# What a BON domain asks of a nanobody

The target is the BON domain-containing protein from an Armatimonadota bacterium, possibly only one domain of it.

Target sequence: MVGGTAMAAEDKEIMRLVHREFAKRPIEASRLAVYASRGVVYLHGQISILRGHDINLKEELETVITILKQRTGIRDVINQVTLR

Starting nanobody, numbered straight along the chain rather than by an antibody scheme: QVQLQESGGGLVQAGDSLRLSCTTSGSISSINSVGWFRQAPGEEREFGASINRDGSTNYADSVKGRFTISRDNAKNTVYLQMNSLKAEDTAVYYCAASTMNFGGHIFFFDYWGQGTQVTVSS

Here is the predicted structure of the unmutated complex.
């Protein structure tokens, strides 16, 4: 691992963006896992629609990914999320 | 501030079982989730399984039913029991810990072990 303390700070800002984007939406993300390394964001785990809502979960996730990819410092987003 | 040490990797035959261990140390009270990721040559790191502080677990579809994650809090150790191993399970397995949790249960895995090789021959 590169000994870059600055990478950890950027990773925290990436995580804040991820949290904010999912929090805007009626998505249950309690089983979502996120990892960031060298500008690549990995989304793992599961998401579902919050109870009482009716959205297109696939389209909402694609919108979040698009927003993440637009951030300076993110080279790619790897989507390994299971939609439940 | 959190240190992770994997053990238990090795060479096994298809159909065998193997148990990986991840011992945590340092600021263990800050750990919200421990997970196992794996990386095969030429591929990106892949989520395998995780166990949260409250005991709830997550599994990737590729390992559901074959892998079981568990925790022994007295030993600060998380286990990955891997049954019915296949050649495609060959990878370096990484333990990771999340000390950050945003607005509920979105976990950021910010600490990683060095990895342990699992090789499954047919």
């Amino acid at each position: 691992m590169v000994g870059g303390t600055a990478m950890a700070a950027e990773d925290k800002e990436i995580m804040r963006l991820v949290h904010r984007e999912f929090a805007k939406r009626p998505i249950e993300a309690s089983r979502l896992a996120v990892y960031a390394s060298r500008g690549v964001v990995y989304l793992h785990g599961q998401i579902s629609i919050l109870r009482g809502h009716d959205i297109n979960l696939k389209e909402e996730l694609e919108t979040v990914i698009t927003i993440l990819k637009q951030r300076t410092g993110i080279r790619d987003v790897i989507n390994q999320v299971t939609l439940r | 501030q959190v240190q992770l040490q994997e053990s238990g990797g090795g060479l096994v035959q298809a159909g065998d079982s193997l148990r990986l261990s991840c011992t945590t140390s340092g600021s263990i009270s800050s750990i919200n989730s421990v997970g196992w990721f794996r990386q095969a040559p030429g591929e990106e790191r892949e989520f395998g399984a995780s166990i949260n502080r409250d005991g709830s677990t997550n599994y990737a579809d590729s390992v559901k039913g074959r892998f079981t994650i568990s925790r022994d809090n007295a030993k600060n150790t998380v286990y990955l029991q891997m049954n019915s191993l296949k050649a495609e399970d060959t990878a370096v397995y990484y333990c990771a810990a999340s000390t950050m949790n945003f607005g509920g249960h979105i976990f950021f895995f910010d600490y990683w072990g060095q990895g342990t090789q699992v090789t499954v021959s047919s």

Every structure and every binding outcome described here comes from computer prediction, not from a laboratory measurement.

1. What happens when the binder's Phe107, in CDR3, becomes aspartate, F107D? The substitution is expected to hurt binding badly, and the working design stays as it was. In that design, Phe107 pairs backbone to backbone with the target's Leu32 and Val34, both on strands. With Asp107, the model no longer settles on a trustworthy arrangement, so there are no new contacts to read. A likely reason is that a negative charge sits poorly beside such nonpolar target residues.

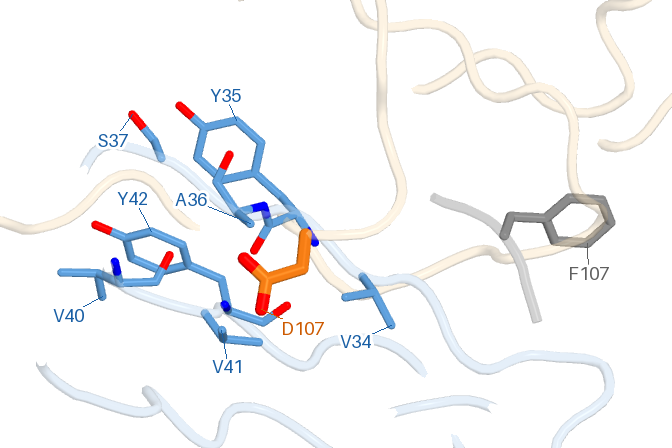
F107D laid onto the starting design's pose, with the old side chain in gray, the new one in orange and target residues including Val34, Tyr35 and Tyr42 in blue. Dashes in these pictures mark polar contacts in a single prediction; the text follows the consensus of the predictions, so the two can differ.

2. What if the same position takes a larger aromatic instead, F107W? This variant scores level with the working design, so it is not carried forward. Trp107 keeps the backbone pairing with the target's Leu32 and Val34, and its side chain adds a hydrogen bond to the backbone of Ser30. Elsewhere, the binder's Asp61 gains a salt bridge with the target's Arg84, while the binder's Glu44 loses its hydrogen bond and packing with the target's Tyr42. These gains and losses may roughly cancel.

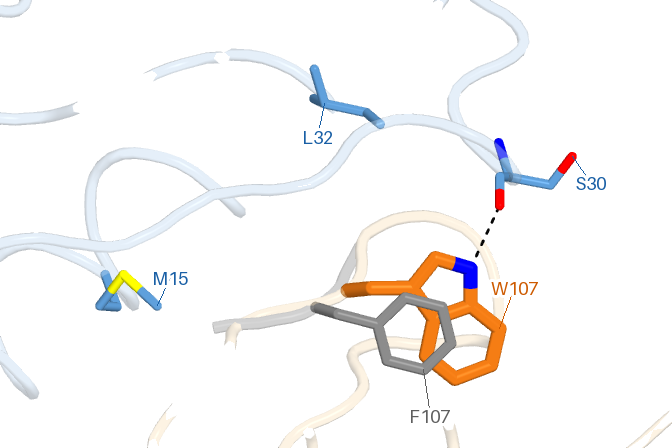
F107W, with the target's Met15, Ser30 and Leu32.

3. Next come two neighboring CDR3 substitutions together, H105F and I106M: how does the pair fare? Predicted affinity increases, and both changes enter the working design. His105 had rested only against the target's Ser30. Phe105 reaches His19, Phe22, Ala23 and Ala29, and pairs with Ser30 through the backbone. Met106 keeps Ile106's contacts with the target's Phe22, Ala29 and Leu32 and adds His19. The likely benefit is more nonpolar surface buried against the target, though this variant cannot say which substitution matters more.

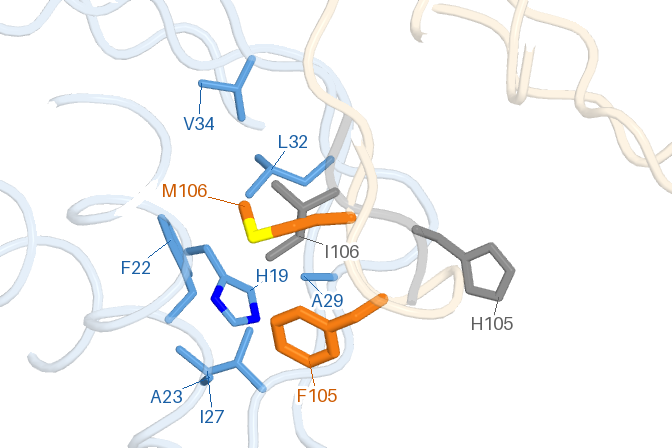
H105F and I106M, with target residues including His19, Phe22, Ala29 and Leu32.

4. Can the binder's Phe109, also in CDR3, be cut down to glycine, F109G? By the score this is far inferior, and the working design is unchanged. Phe109 lies against the target's Ala33 and shares a backbone hydrogen bond with Val34. Gly109 loses both and only grazes Thr5 and Met7, while the whole pose shifts. The binder's Phe105 trades the target's Phe22 and Ala23 for Leu32 and Val34, and Asn58 no longer packs against Arg31. The missing side chain probably leaves this part of the loop without an anchor.

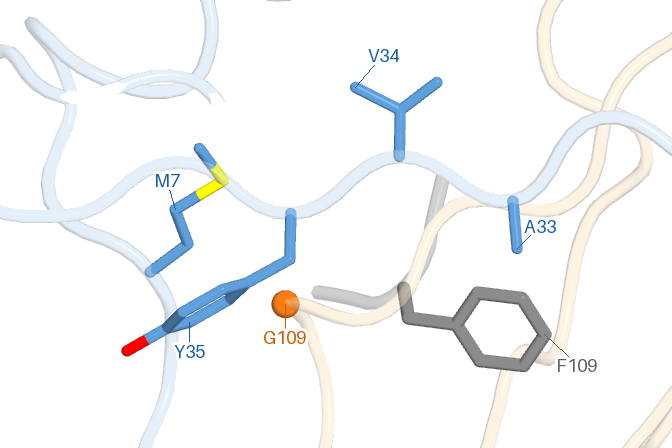
F109G, with the target's Met7, Ala33, Val34 and Tyr35.

5. How much does the side chain of the new Met106 contribute, as tested by M106G? The variant scores below the working design and is set aside. Met106 touches the target's His19, Phe22, Ala29 and Leu32. Gly106 has only a backbone hydrogen bond with Ala29 in their place. The binder's Phe105 also loses its backbone pairing with Ser30, and Asn58 its packing against Arg31. The simplest inference is that glycine is too small to cover this nonpolar patch.

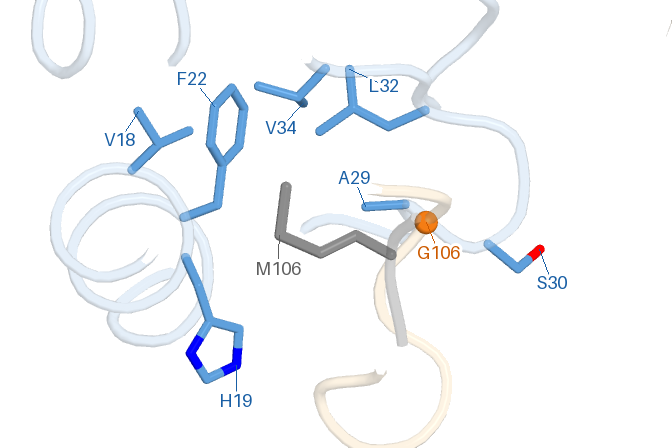
M106G, with target residues including His19, Phe22, Ala29 and Leu32.

6. Would a smaller nonpolar side chain serve at position 105, F105V? It is expected to reduce affinity, so Phe105 stays. Valine keeps the backbone pairing with the target's Ser30 but gives up the packing against His19, Phe22, Ala23 and Ala29. Being nonpolar does not seem to be enough here; size probably matters too.

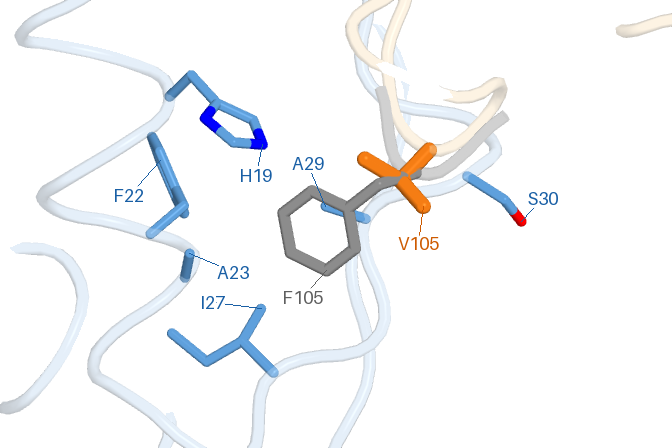
F105V, with target residues including His19, Phe22, Ala23 and Ala29.

7. In CDR2, what does exchanging the binder's Asn58 for its charged relative do, N58D? The variant is inferior by the score, and asparagine is kept. Asn58 hydrogen-bonds to the backbone of the target's Arg31, packs against that residue, and hydrogen-bonds to Gln46. Asp58 merely brushes Gln46. Further away, the binder's Met106 loses Phe22 and Ala29 while gaining Val34, and Phe108 loses His19. The lost polar contacts fit the outcome, but with so much else moving, they may not be the whole cause.

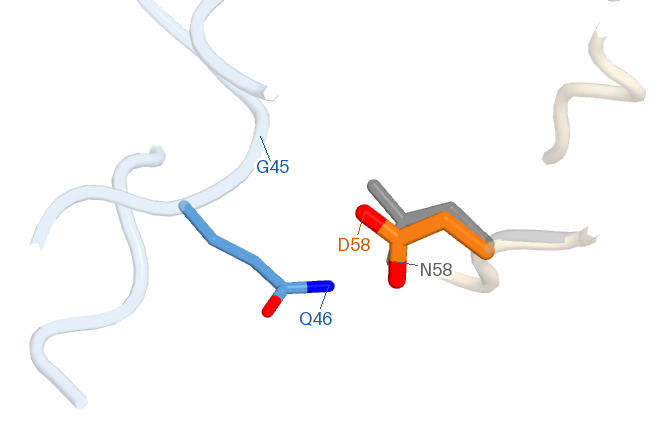
N58D, with the old binder laid onto the new pose, beside the target's Gly45 and Gln46.

8. Is the binder's Phe102, in CDR3, needed, or will F102G do? Predicted affinity decreases, and the phenylalanine remains. Phe102 rests against the target's His19, on a helix, and Gly102 scarcely meets it. Losing an aromatic side chain's worth of contact is a plausible reason for the drop.

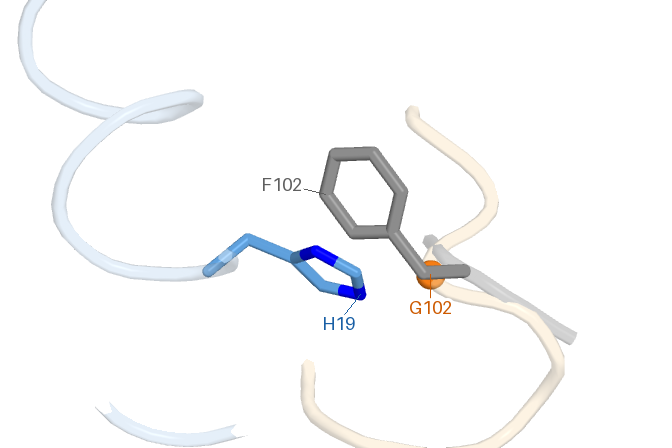
F102G, with the target's His19.

9. Does isoleucine, bulkier than valine, work at position 105, F105I? This too is expected to hurt, and the working design holds. As with valine, the backbone pairing with the target's Ser30 survives, while the packing against His19, Phe22, Ala23 and Ala29 disappears. The binder's Glu44 picks up a contact with the target's Ile78, which does not appear to compensate. An aliphatic side chain probably cannot replace the flat aromatic ring here.

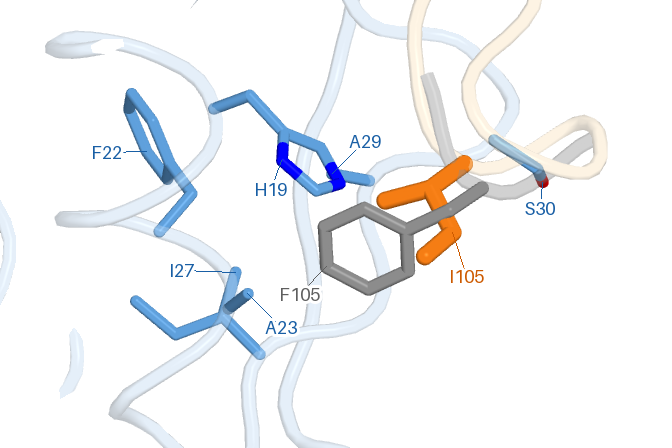
F105I, with target residues including His19, Phe22, Ala23 and Ala29.

10. What comes of two CDR3 substitutions made at once, F102W and D110E? Together they score below the working design, and neither is adopted. Trp102 touches more of the target than Phe102 did, adding Met15 and Arg16 to His19. Glu110 still packs against the target's Met7 but lacks the backbone hydrogen bond that Asp110 made with it. That one lost bond does not clearly explain the result, and the pair alone cannot show which substitution is responsible.

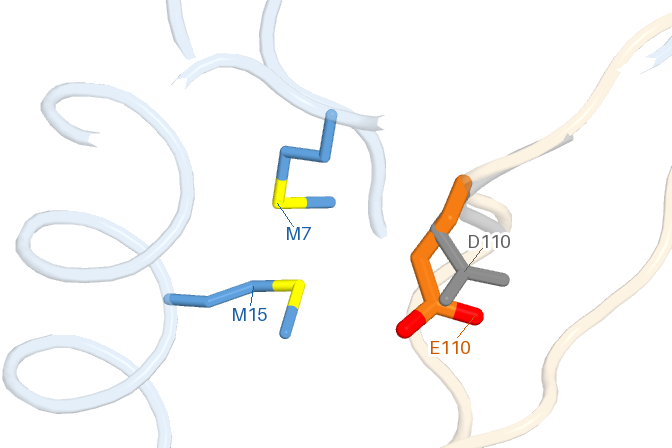
D110E from the paired variant, with the target's Met7 and Met15.

11. What does D110E do by itself? Alone, it scores above the working design, and Glu110 is carried forward. The contact change is the same as before: packing against the target's Met7 stays, and the backbone hydrogen bond goes. The contacts therefore do not explain the gain. The comparison does inform the previous pair, however: with D110E favorable alone, the predicted harm there points to F102W, despite its wider contacts.

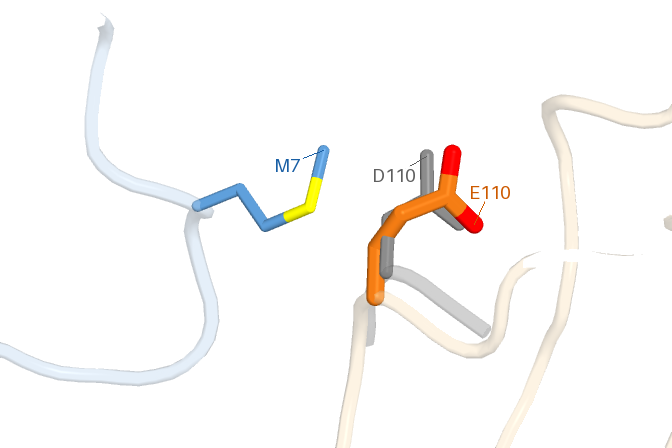
D110E, with the target's Met7.

12. Can position 105 accept proline, F105P? The variant is inferior by the score, so Phe105 stays. Pro105 touches the target's Ala29 and Ser30 but loses His19, Phe22, Ala23 and the backbone pairing with Ser30. The binder's Arg45 gains contact with the target's Tyr35, and Phe102 with Met15, while Phe107 loses Ser30. Proline's smaller, non-aromatic side chain likely leaves the helix side of the site poorly covered.

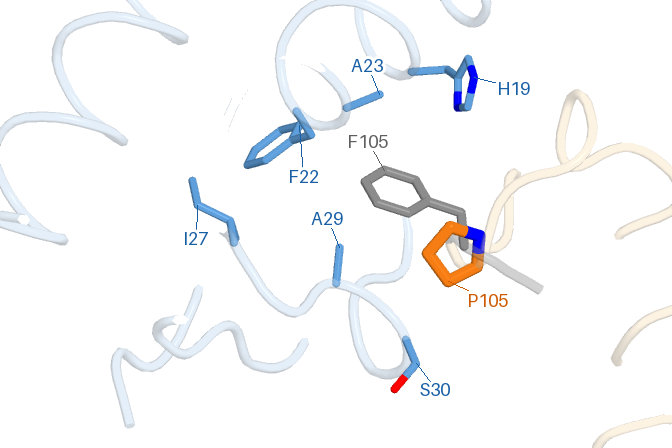
F105P, with target residues including His19, Phe22, Ala29 and Ser30.

13. What about a residue away from the interface, the binder's Ile28 in CDR1, changed by I28T? It is expected to help, and Thr28 joins the working design. Neither side chain has a steady contact with the target. The only listed difference is a loss: the binder's Tyr111 no longer packs against the target's Ala6. Nothing in the contacts accounts for the improvement.

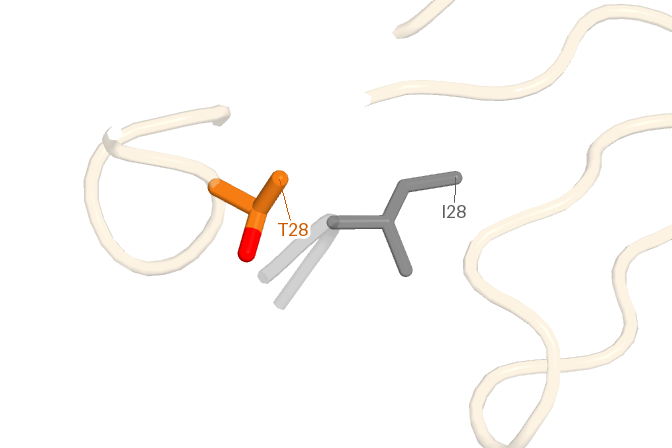
I28T, where no target residue lies close enough to be drawn.

14. Does adding a hydroxyl to the ring at position 105, F105Y, change matters? Predicted affinity falls sharply, and phenylalanine is retained. Yet Tyr105 keeps every contact Phe105 makes, its side chain adds hydrogen bonds to the backbone of the target's Phe22 and Ile27, and the binder's Tyr111 meets Ala6 again. The contact list alone would not suggest this result. One possibility is that a polar hydroxyl is costly to place in such a nonpolar setting.

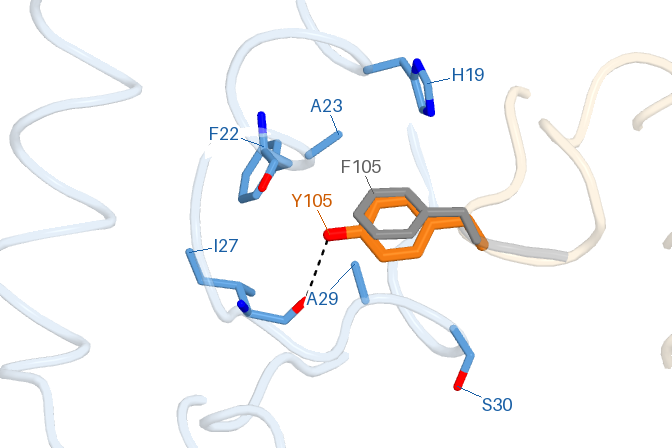
F105Y, with target residues including His19, Phe22, Ile27 and Ser30.

15. Could leucine stand in for the binder's Phe109, F109L? The score drops far below that of the working design, which is left alone. Leu109 still packs against the target's Ala33 and still shares the backbone hydrogen bond with Val34. The binder's Phe107 gains Ala33, and Phe37 loses Tyr35. Since position 109 keeps its listed contacts, the aromatic ring itself may be what is missed.

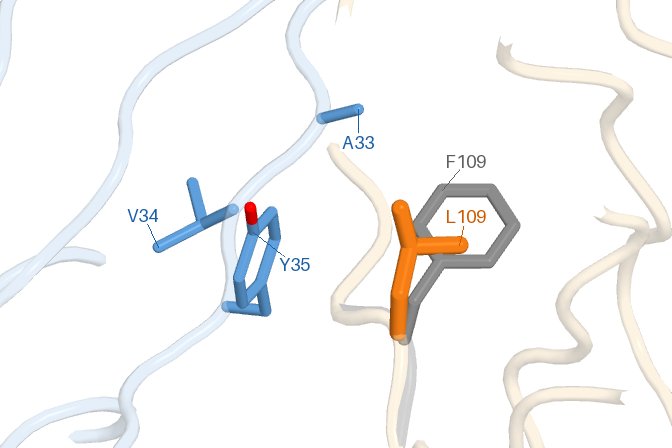
F109L, with the target's Ala33, Val34 and Tyr35.

16. How does a polar, uncharged side chain behave at position 105, F105N? It is expected to hurt severely, and Phe105 remains. Asn105 keeps the backbone pairing with the target's Ser30 but abandons His19, Phe22, Ala23 and Ala29. The binder's Tyr111 regains Ala6, with no sign that this makes up the loss. A polar amide is probably a poor match for a mostly nonpolar surface.

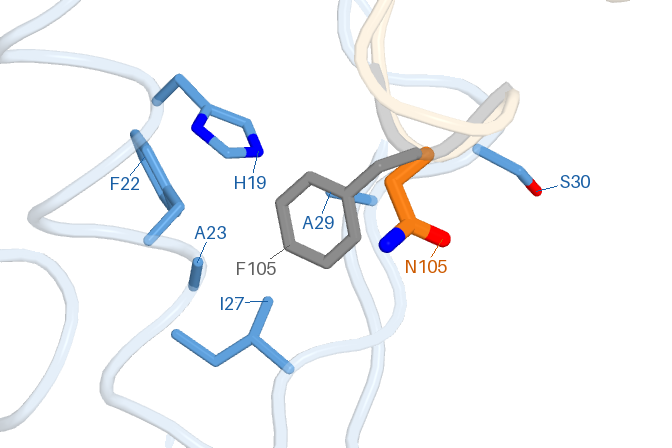
F105N, with target residues including His19, Phe22, Ala23 and Ala29.

17. Does N58D behave differently now that the working design carries Glu110 and Thr28? The substitution is again inferior, this time by a wide margin, and Asn58 stays. Here Asp58 does form a salt bridge with the target's Arg31, replacing asparagine's hydrogen bond and packing. The binder's Glu44 and Arg45 gain hydrogen bonds to Tyr42 and Tyr35, but Asp61 loses its salt bridge with Arg84. That loss may contribute, though the contacts do not explain so large a drop.

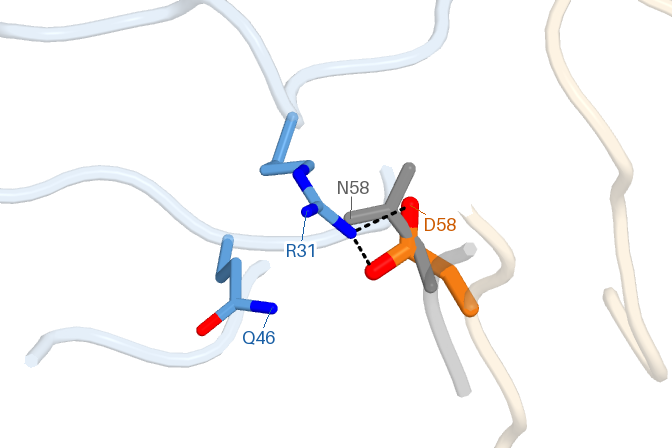
N58D, with the target's Arg31 and Gln46.

The best design overall is the starting nanobody with I28T, H105F, I106M and D110E, and it is predicted to be far better than the start.

Final nanobody sequence: QVQLQESGGGLVQAGDSLRLSCTTSGSTSSINSVGWFRQAPGEEREFGASINRDGSTNYADSVKGRFTISRDNAKNTVYLQMNSLKAEDTAVYYCAASTMNFGGFMFFFEYWGQGTQVTVSS

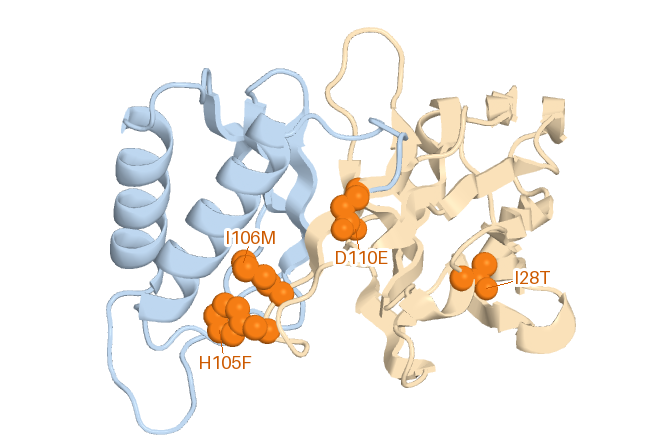
The whole final complex, with the target in pale blue, the binder in pale orange and the side chains that differ from the start as orange spheres.

What does this target want from a binder? The predictions favor a CDR3 rich in large nonpolar side chains, laid across the target's helix residues His19 and Phe22 and its strand residues Leu32 to Val34. Position 105 is the most demanding: phenylalanine is preferred over valine, isoleucine, proline, asparagine and even tyrosine. Position 109 also favors phenylalanine, with glycine and leucine both far worse. At 106, methionine beats glycine, though its advantage over isoleucine was seen only alongside H105F. At 102, phenylalanine is favored over glycine and, by inference from the paired variant, over tryptophan. Position 107 tolerates phenylalanine or tryptophan but not aspartate.

Around that core, asparagine suits position 58 beside the target's Arg31, and aspartate is disfavored even when it forms a salt bridge. Glutamate at 110 and threonine at 28 are favored for reasons the contacts do not reveal. The predictions advise against shrinking the CDR3 aromatics or placing polar groups at 105, and they caution against judging a substitution by its number of contacts: F105Y adds hydrogen bonds and is still expected to bind much less well.